Refining a minibinder against an Fn3-like domain

The target is an Fn3-like domain-containing protein from Flavobacteriaceae.

Target sequence: MKTIVILLTTLVASIFNSSEKNVEYYQDCNAELAVEKDRSFKSADEDGASFTLILTNTSSKEATYTLSTRNLSEPCNNSYDKSTAANVNLNVSIQTNTLKGPSENKITLKSGQEYKFVVNVTVPKGTKYNTWSCIDVEAKSENCSAITKTRLSVFVPDPTEG

Starting minibinder: NDDDDDGDDEEIKKLDEEERKLFRRAKRIFLKEDDPNWKEKLQMMQDFLEERKKARRERRRRRREQ

Predicted complex (target, then binder):
Amino acid sequence: MKTIVILLTTLVASIFNSSEKNVEYYQDCNAELAVEKDRSFKSADEDGASFTLILTNTSSKEATYTLSTRNLSEPCNNSYDKSTAANVNLNVSIQTNTLKGPSENKITLKSGQEYKFVVNVTVPKGTKYNTWSCIDVEAKSENCSAITKTRLSVFVPDPTEG
Amino acid sequence: NDDDDDGDDEEIKKLDEEERKLFRRAKRIFLKEDDPNWKEKLQMMQDFLEERKKARRERRRRRREQ
Repeated sequence: MKTIVILLTTLVASIFNSSEKNVEYYQDCNAELAVEKDRSFKSADEDGASFTLILTNTSSKEATYTLSTRNLSEPCNNSYDKSTAANVNLNVSIQTNTLKGPSENKITLKSGQEYKFVVNVTVPKGTKYNTWSCIDVEAKSENCSAITKTRLSVFVPDPTEG
Repeated sequence: NDDDDDGDDEEIKKLDEEERKLFRRAKRIFLKEDDPNWKEKLQMMQDFLEERKKARRERRRRRREQ
């Protein structure tokens, strides 16, 4: 009898928790920011590295997004490299449509519309080799407080190590 | 001849360093190429090198116990 009551209580709690999710927030402000071909890890040599990103307005309304990047100050936590080394700062720039100019970094997308843009990464002179840089690329909708983001991971190899 | 604990430690450090260099080279190459399997290749290399590292430490531990 006590065992049956415990099982019923657990089942009710599980159903209750699931039903309290805020579906409205999901429907109103959704966007997706993905790296083309899921290629979010690259090495940067003297030529740097470039990532192609795809922003999709998955909401039901037209939206205007401000694009930005942020170097992480924490060590990269990559499953492919268990290094705890401090994250290095690289030069990061967003290459958008030339009609908007690089200083604005805004894009307006209809519902379901995609926009491709490039994030260029270059290595400053004097950067330590055999380090990582983790970079968040962010798209913030003017209509919502939520920020859609994805992470790029850049390895800085020693050019003298064959 | 008794393999000195310092000598064994030095050999392990040397092999660890050589394998770190190998992994750094793999990172440069695999992350540079447009290979759709780069995640799997890098993970396989990481797993392989970890197993070698564990094996070296386990063998050294057994020798010290004898």

Every structure and every verdict on binding here comes from computation, not experiment.

The first step is R24N, in the binder's first helix, where the arginine packs against and hydrogen bonds to target N130 and forms a salt bridge with target E161. The resulting design is predicted to bind more tightly than the starting one. N24 gives up the hydrogen bond and salt bridge but lies against target N130 and F155, so a compact polar side chain may fit here better than a long charged one. R24N is carried forward in the running best.

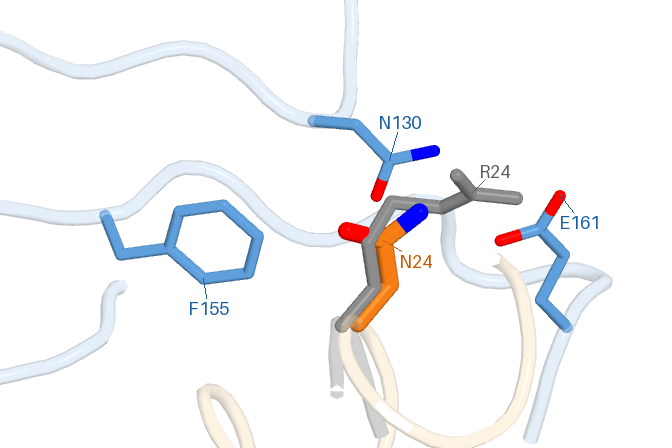
R24N beside target N130, F155 and E161, with the old side chain in gray, the new one in orange and target residues in blue. Throughout, dashed lines are the polar contacts of just the one model drawn; some don't hold up in repeat predictions, and the text doesn't count them.

Next comes K21L+F23M+K32L, all in the first helix. K21 grazes target E161, F23 rests on target D81, and K32 has a salt bridge to target D45 and a backbone hydrogen bond to target S43. Against the target, this variant is predicted to perform worse than the running best. L21 still grazes E161, M23 only brushes target Y80, and L32 merely leans on S43. Losing the charge pair with D45 could matter, but the three replacements cannot be judged separately.

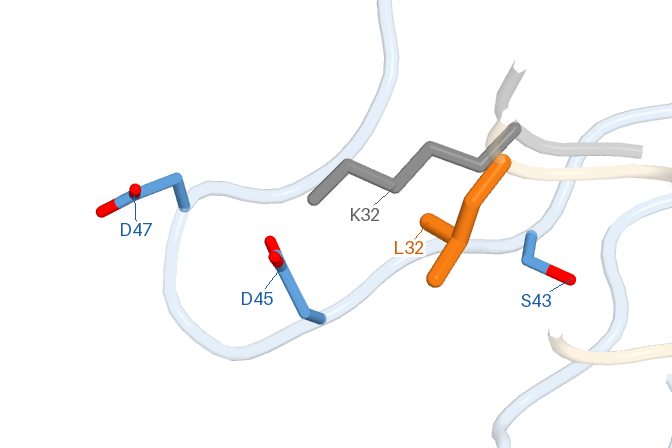
K32L with target S43, D45 and D47.

L31N alters a first-helix leucine that sits against target F41, K42, S43 and W132 and shares a backbone-to-backbone hydrogen bond with S43. In terms of predicted binding, it is a setback from the running best. The variant has no reliable modelled position on the target. Burying a polar amide against this partly aromatic patch may be costly.

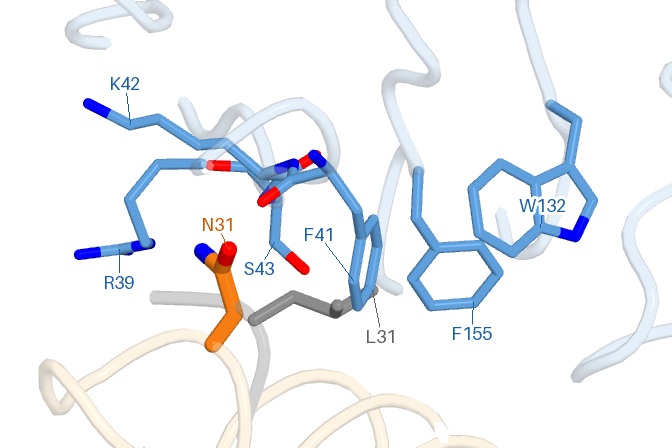
L31N among target R39, F41, K42, S43, W132 and F155.

E18A replaces a first-helix glutamate that has no lasting contact with the target. The result is expected to bind about as tightly as the running best. The alanine also stays clear of the target, which probably explains the indifference, and the replacement is not kept.

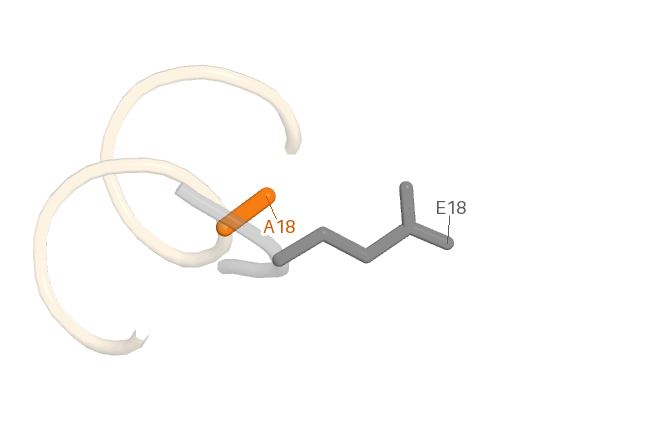
E18A, with no target residue near enough to draw.

N24K changes the asparagine lying against target N130 and F155. This variant is predicted to perform far worse than the running best. No dependable complex emerges. Lysine, like the original arginine, is long and positive and may suit this spot poorly, though its contacts are unknown.

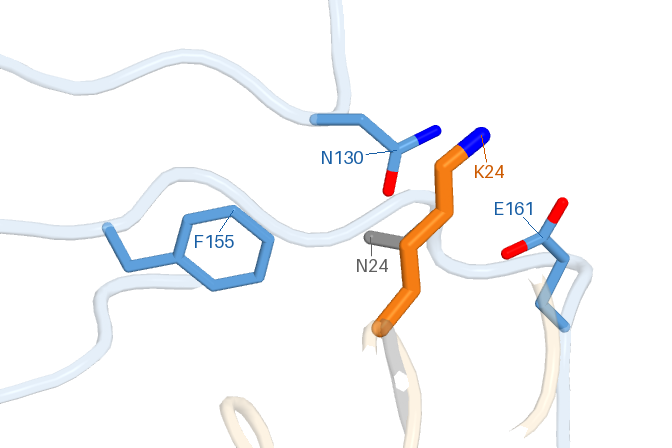
N24K with target N130, F155 and E161.

In R20G+K21G+D34G, the two first-helix residues lightly touch target N130 and E161, respectively, while D34, in the loop between the helices, makes a backbone hydrogen bond to target R39. For predicted binding, the combination is a loss relative to the running best. G20 leaves the target, G21 still grazes E161, and G34 only skims R39, although binder L31 gains a backbone hydrogen bond to that arginine. Adjacent glycines may loosen the helix, but the loop replacement could also be responsible.

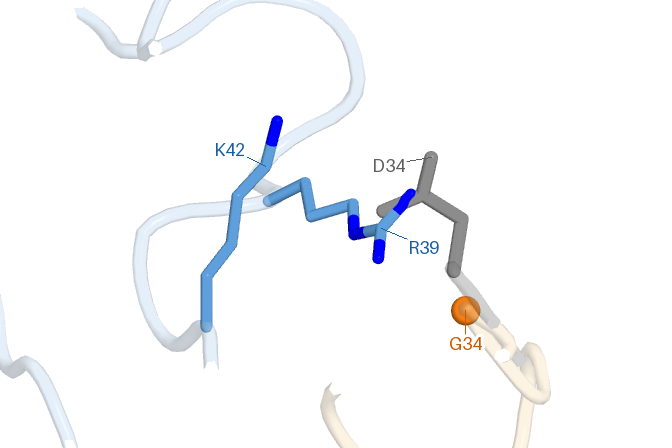
D34G near target R39 and K42.

L31Y puts an aromatic ring in place of the leucine that meets target F41, K42, S43 and W132. The resulting design is a much looser predicted binder than the running best. Its placement on the target is uncertain. Where the two backbones come close enough to hydrogen bond, there is probably too little room for tyrosine.

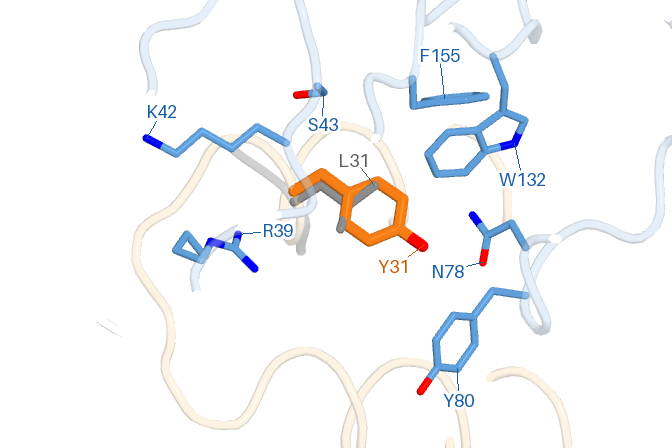
L31Y with target R39, K42, S43, Y80, W132 and F155.

R28Q replaces a first-helix arginine that lies on target P157 and G162, hydrogen bonds to the backbone of G162, and uses its own backbone to bond to target S43. The variant is computed to perform on par with the running best. Q28 keeps only the P157 contact, and binder K32 loses its bonds to target S43 and D45. Gains elsewhere may compensate: binder K39 and Q43 settle against target F41 and Y80, respectively, and binder L31 bonds to target R39. The arginine stays.

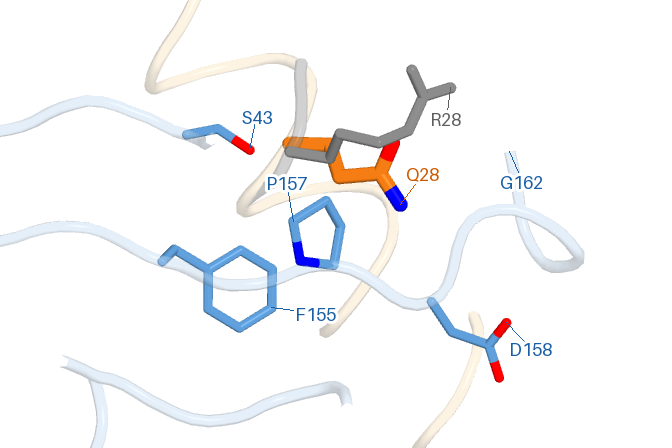
R28Q with target S43, F155, P157, D158 and G162.

K39R is in the second helix, where the lysine rests on target Y80. In terms of predicted binding, it is neither a gain nor a loss against the running best. The arginine keeps that packing and adds a hydrogen bond to Y80 and a salt bridge to target D38, while binder Q46 loses its hydrogen bond to the backbone of target S79. These changes may cancel, and the lysine is retained.

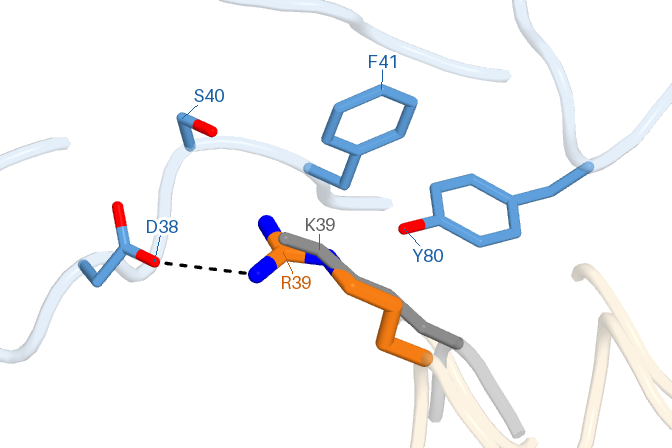
K39R with target D38, S40, F41 and Y80.

With N24L, the asparagine against target N130 and F155 becomes a hydrophobic residue of similar size. This design is expected to bind far more loosely than the running best. It finds no trustworthy binding arrangement. Considered with arginine and lysine, leucine suggests that the position needs both a short side chain and a polar end.

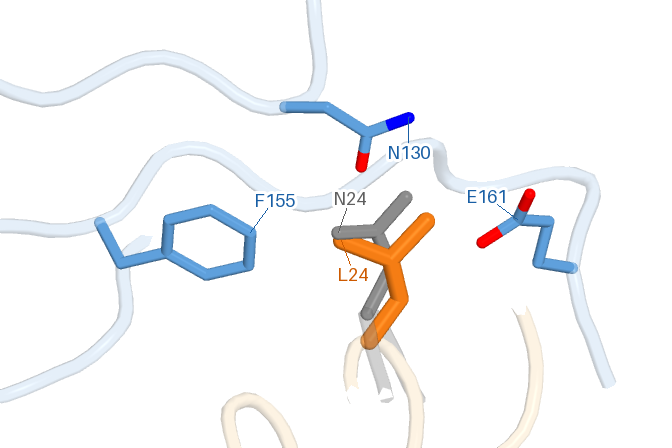
N24L with target N130, F155 and E161.

D35E lengthens a loop residue whose backbone hydrogen bonds to target R39. The variant's predicted performance matches that of the running best. E35 only brushes R39, but the backbones of binder L31 and E33 now bond to it, and binder Q46 bonds to the backbone of target Y80. Meanwhile, binder R28 loses its hydrogen bond to target G162, and binder K32 its salt bridge to target D45. This looks like an even exchange, and it is not adopted.

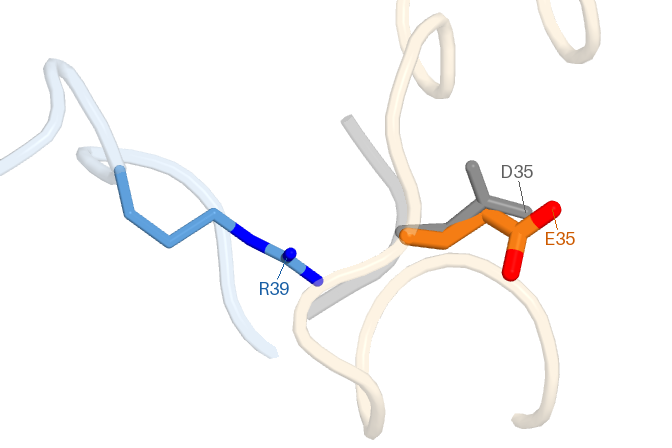
D35E beside target R39.

L31W places tryptophan where leucine contacts target F41, K42, S43 and W132. For predicted binding, this is a large decline from the running best. The modelling cannot settle on a complex. As with tyrosine, a bulky ring would plausibly push the two backbones apart.

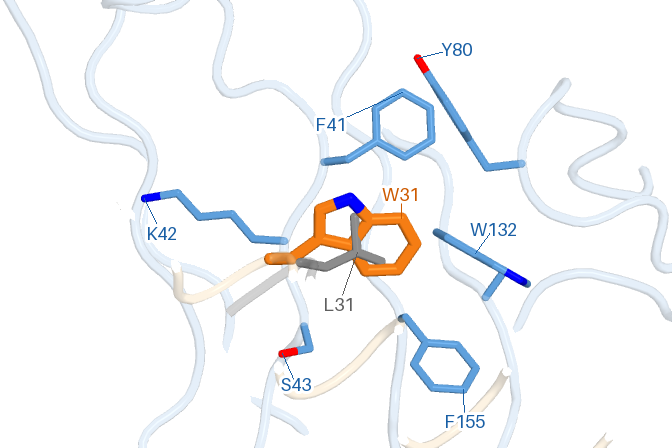
L31W among target F41, K42, S43, Y80, W132 and F155.

L31G removes the side chain from that same leucine, with its packing on target F41, K42, S43 and W132. The resulting design is a tighter predicted binder than the running best. G31 loses the packing but keeps the backbone-to-backbone bond with S43. It also hydrogen bonds to target R39 through its backbone, as binder F30 and E33 now do, and binder D34 gains a salt bridge to target K37. Close backbone approach seems to matter more than side-chain burial, which fits the results for asparagine, tyrosine and tryptophan. L31G joins R24N in the running best.

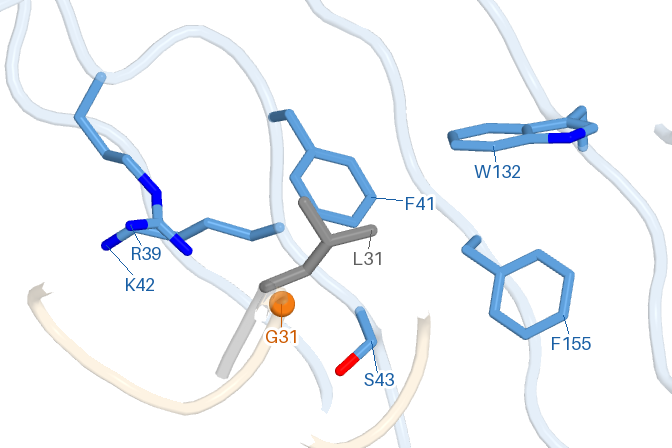
L31G with target R39, F41, K42, S43, W132 and F155.

R28A shortens the arginine that reaches target P157 and G162 and makes a backbone hydrogen bond to target S43. This variant is predicted to fare far worse than the running best. A28 keeps the S43 bond and touches P157 but no longer reaches G162, and binder D34 loses its salt bridge to target K37. Glutamine also gave up G162, at no apparent cost, so the contacts do not fully explain the drop. A longer side chain may be needed, though glutamine was tried before L31G.

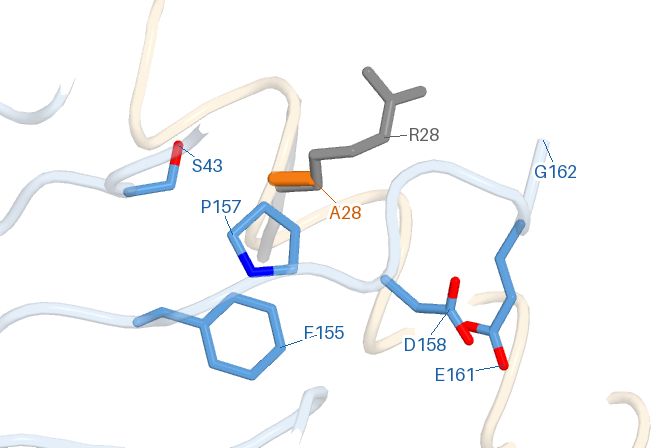
R28A with target S43, F155, P157, E161 and G162.

K27E reverses the charge of a first-helix lysine that pairs with target D81 and lies across target W132 and F155. In predicted binding, it falls far behind the running best. The variant cannot be placed with confidence. A carboxylate here would probably be repelled by D81 and poorly accommodated by the aromatic rings.

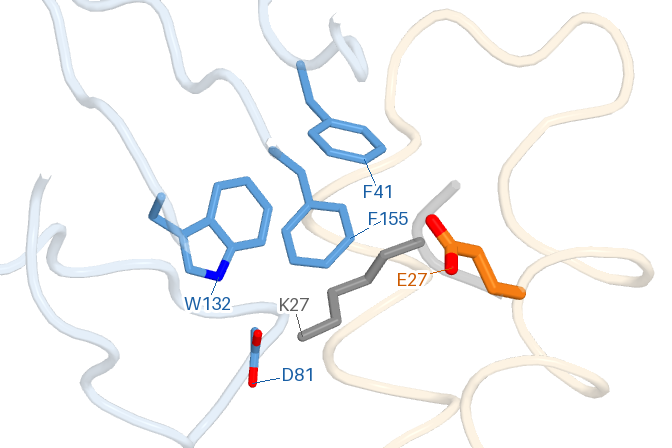
K27E, laid onto the earlier design's pose, with target F41, D81, W132 and F155.

K27A+Q43G+D47G changes the same lysine and two second-helix residues: Q43, which lightly touches target S79 and Y80, and D47, which has no consistent target contact. The result is expected to bind more loosely than the running best. A27 still meets target W132 and F155 without the salt bridge, and the glycines make much the same contacts as their predecessors. Binder F23 and D34 lose target D81 and K37, respectively, while binder K39 and Q46 gain target D38 and Y80. Either the smaller side chain at 27 or a helix weakened by glycine could explain the outcome.

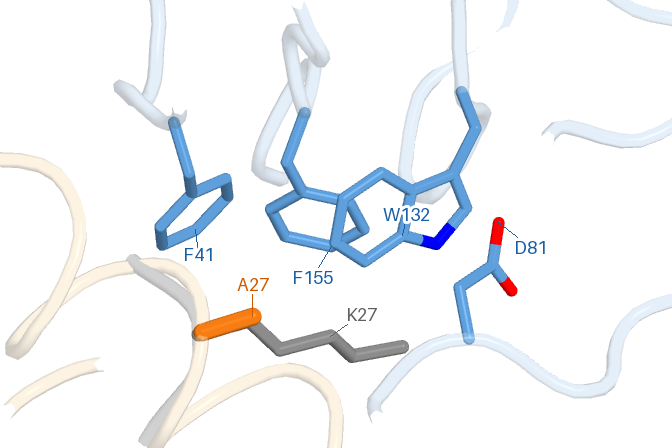
K27A with target F41, D81, W132 and F155.

In R28T+D34W+Q43L, the arginine contacts target S43, P157 and G162, the loop aspartate pairs with target K37, and the glutamine skims target S79 and Y80. The variant is computed to perform far worse than the running best. No credible complex is obtained. A short residue at 28 echoes the alanine result, but the other two replacements may share the blame.

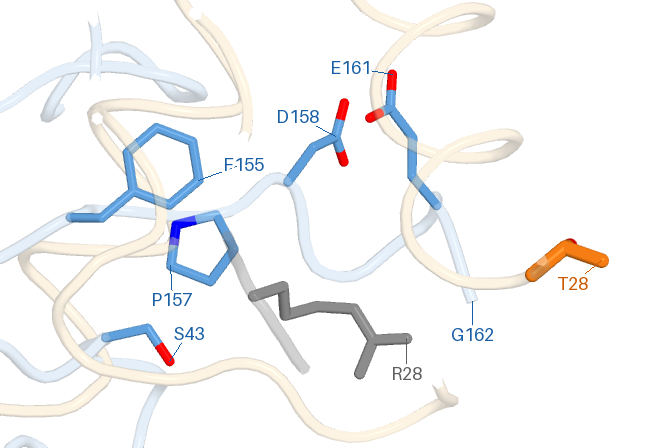
R28T, laid onto the earlier design's pose, with target S43, F155, P157, E161 and G162.

E58A replaces a second-helix glutamate that makes no sustained contact with the target. In terms of predicted binding, it is an improvement over the running best. The alanine makes none either, and binder D34 loses its salt bridge to target K37, so the contacts do not explain the gain. Alanine's preference for helices might help indirectly. E58A is carried forward.

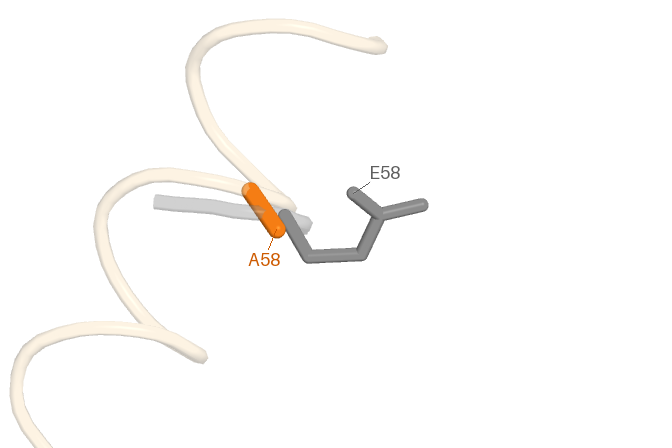
E58A, with the old binder laid onto the new pose and no target residue near enough to draw.

F23M+K27L+F30L changes three first-helix residues. F23 rests on target D81, K27 pairs with D81 and lies against target W132 and F155, and the backbone of F30 bonds to target R39. The resulting design is predicted to bind more tightly than the running best. M23 only grazes target Y80 and D81, L30 keeps the backbone bond, and L27 nestles against target F41, W132 and F155. Binder R20 takes over the salt bridge to D81, binder Q46 packs against Y80, and binder Q43 replaces Q46 in bonding to the backbone of target S79. Leucine plausibly suits the aromatic cluster, but none of the replacements is tested alone, so no single one earns the credit. All three are kept.

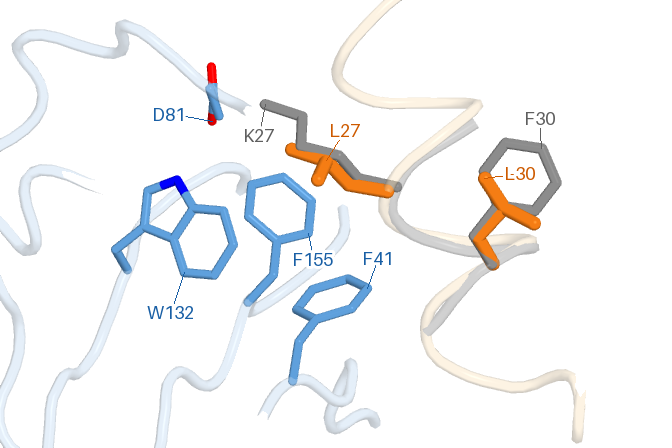
K27L and F30L with target F41, D81, W132 and F155.

The overall best design carries F23M+R24N+K27L+F30L+L31G+E58A. It is predicted to bind far better than the starting design, and its interface is modelled with confidence.

Final sequence: NDDDDDGDDEEIKKLDEEERKLMNRALRILGKEDDPNWKEKLQMMQDFLEERKKARRARRRRRREQ

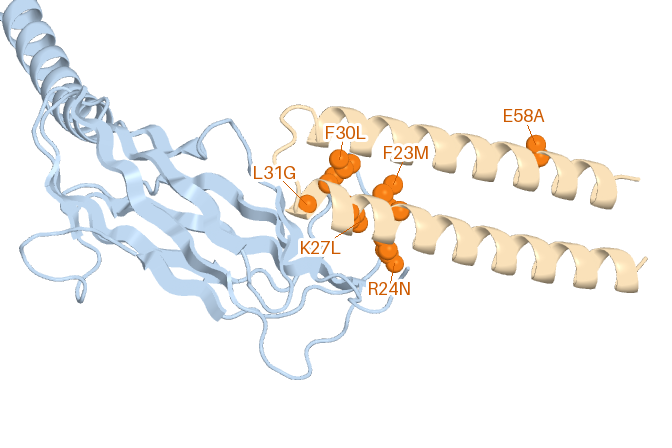
The final complex, with the target in pale blue, the binder in pale orange and side chains that differ from the start as orange spheres.

The predictions favor a first helix that fits closely against the target. Binder position 24 prefers a compact polar asparagine beside target N130 and F155. Position 31 prefers glycine, whose backbone bonds to target S43. Position 28 does well with a long polar side chain over target P157, either arginine or, in an earlier background, glutamine. Position 27 accommodates leucine against target F41, W132 and F155, in a design where binder R20 supplies the positive charge for target D81.

Around this core, binder K32 pairs with target D45, and the backbones of binder residues 30, 33 and 35 hold target R39. In the second helix, binder W38, K39, L42, Q43 and Q46 gather around target Y80, with W38 and L42 also covering target F41, although those two are never varied. The predictions argue against lysine or leucine at 24, glutamate at 27, alanine at 28, and asparagine or large aromatic rings at 31. More tentatively, they disfavor adding several glycines to the helices.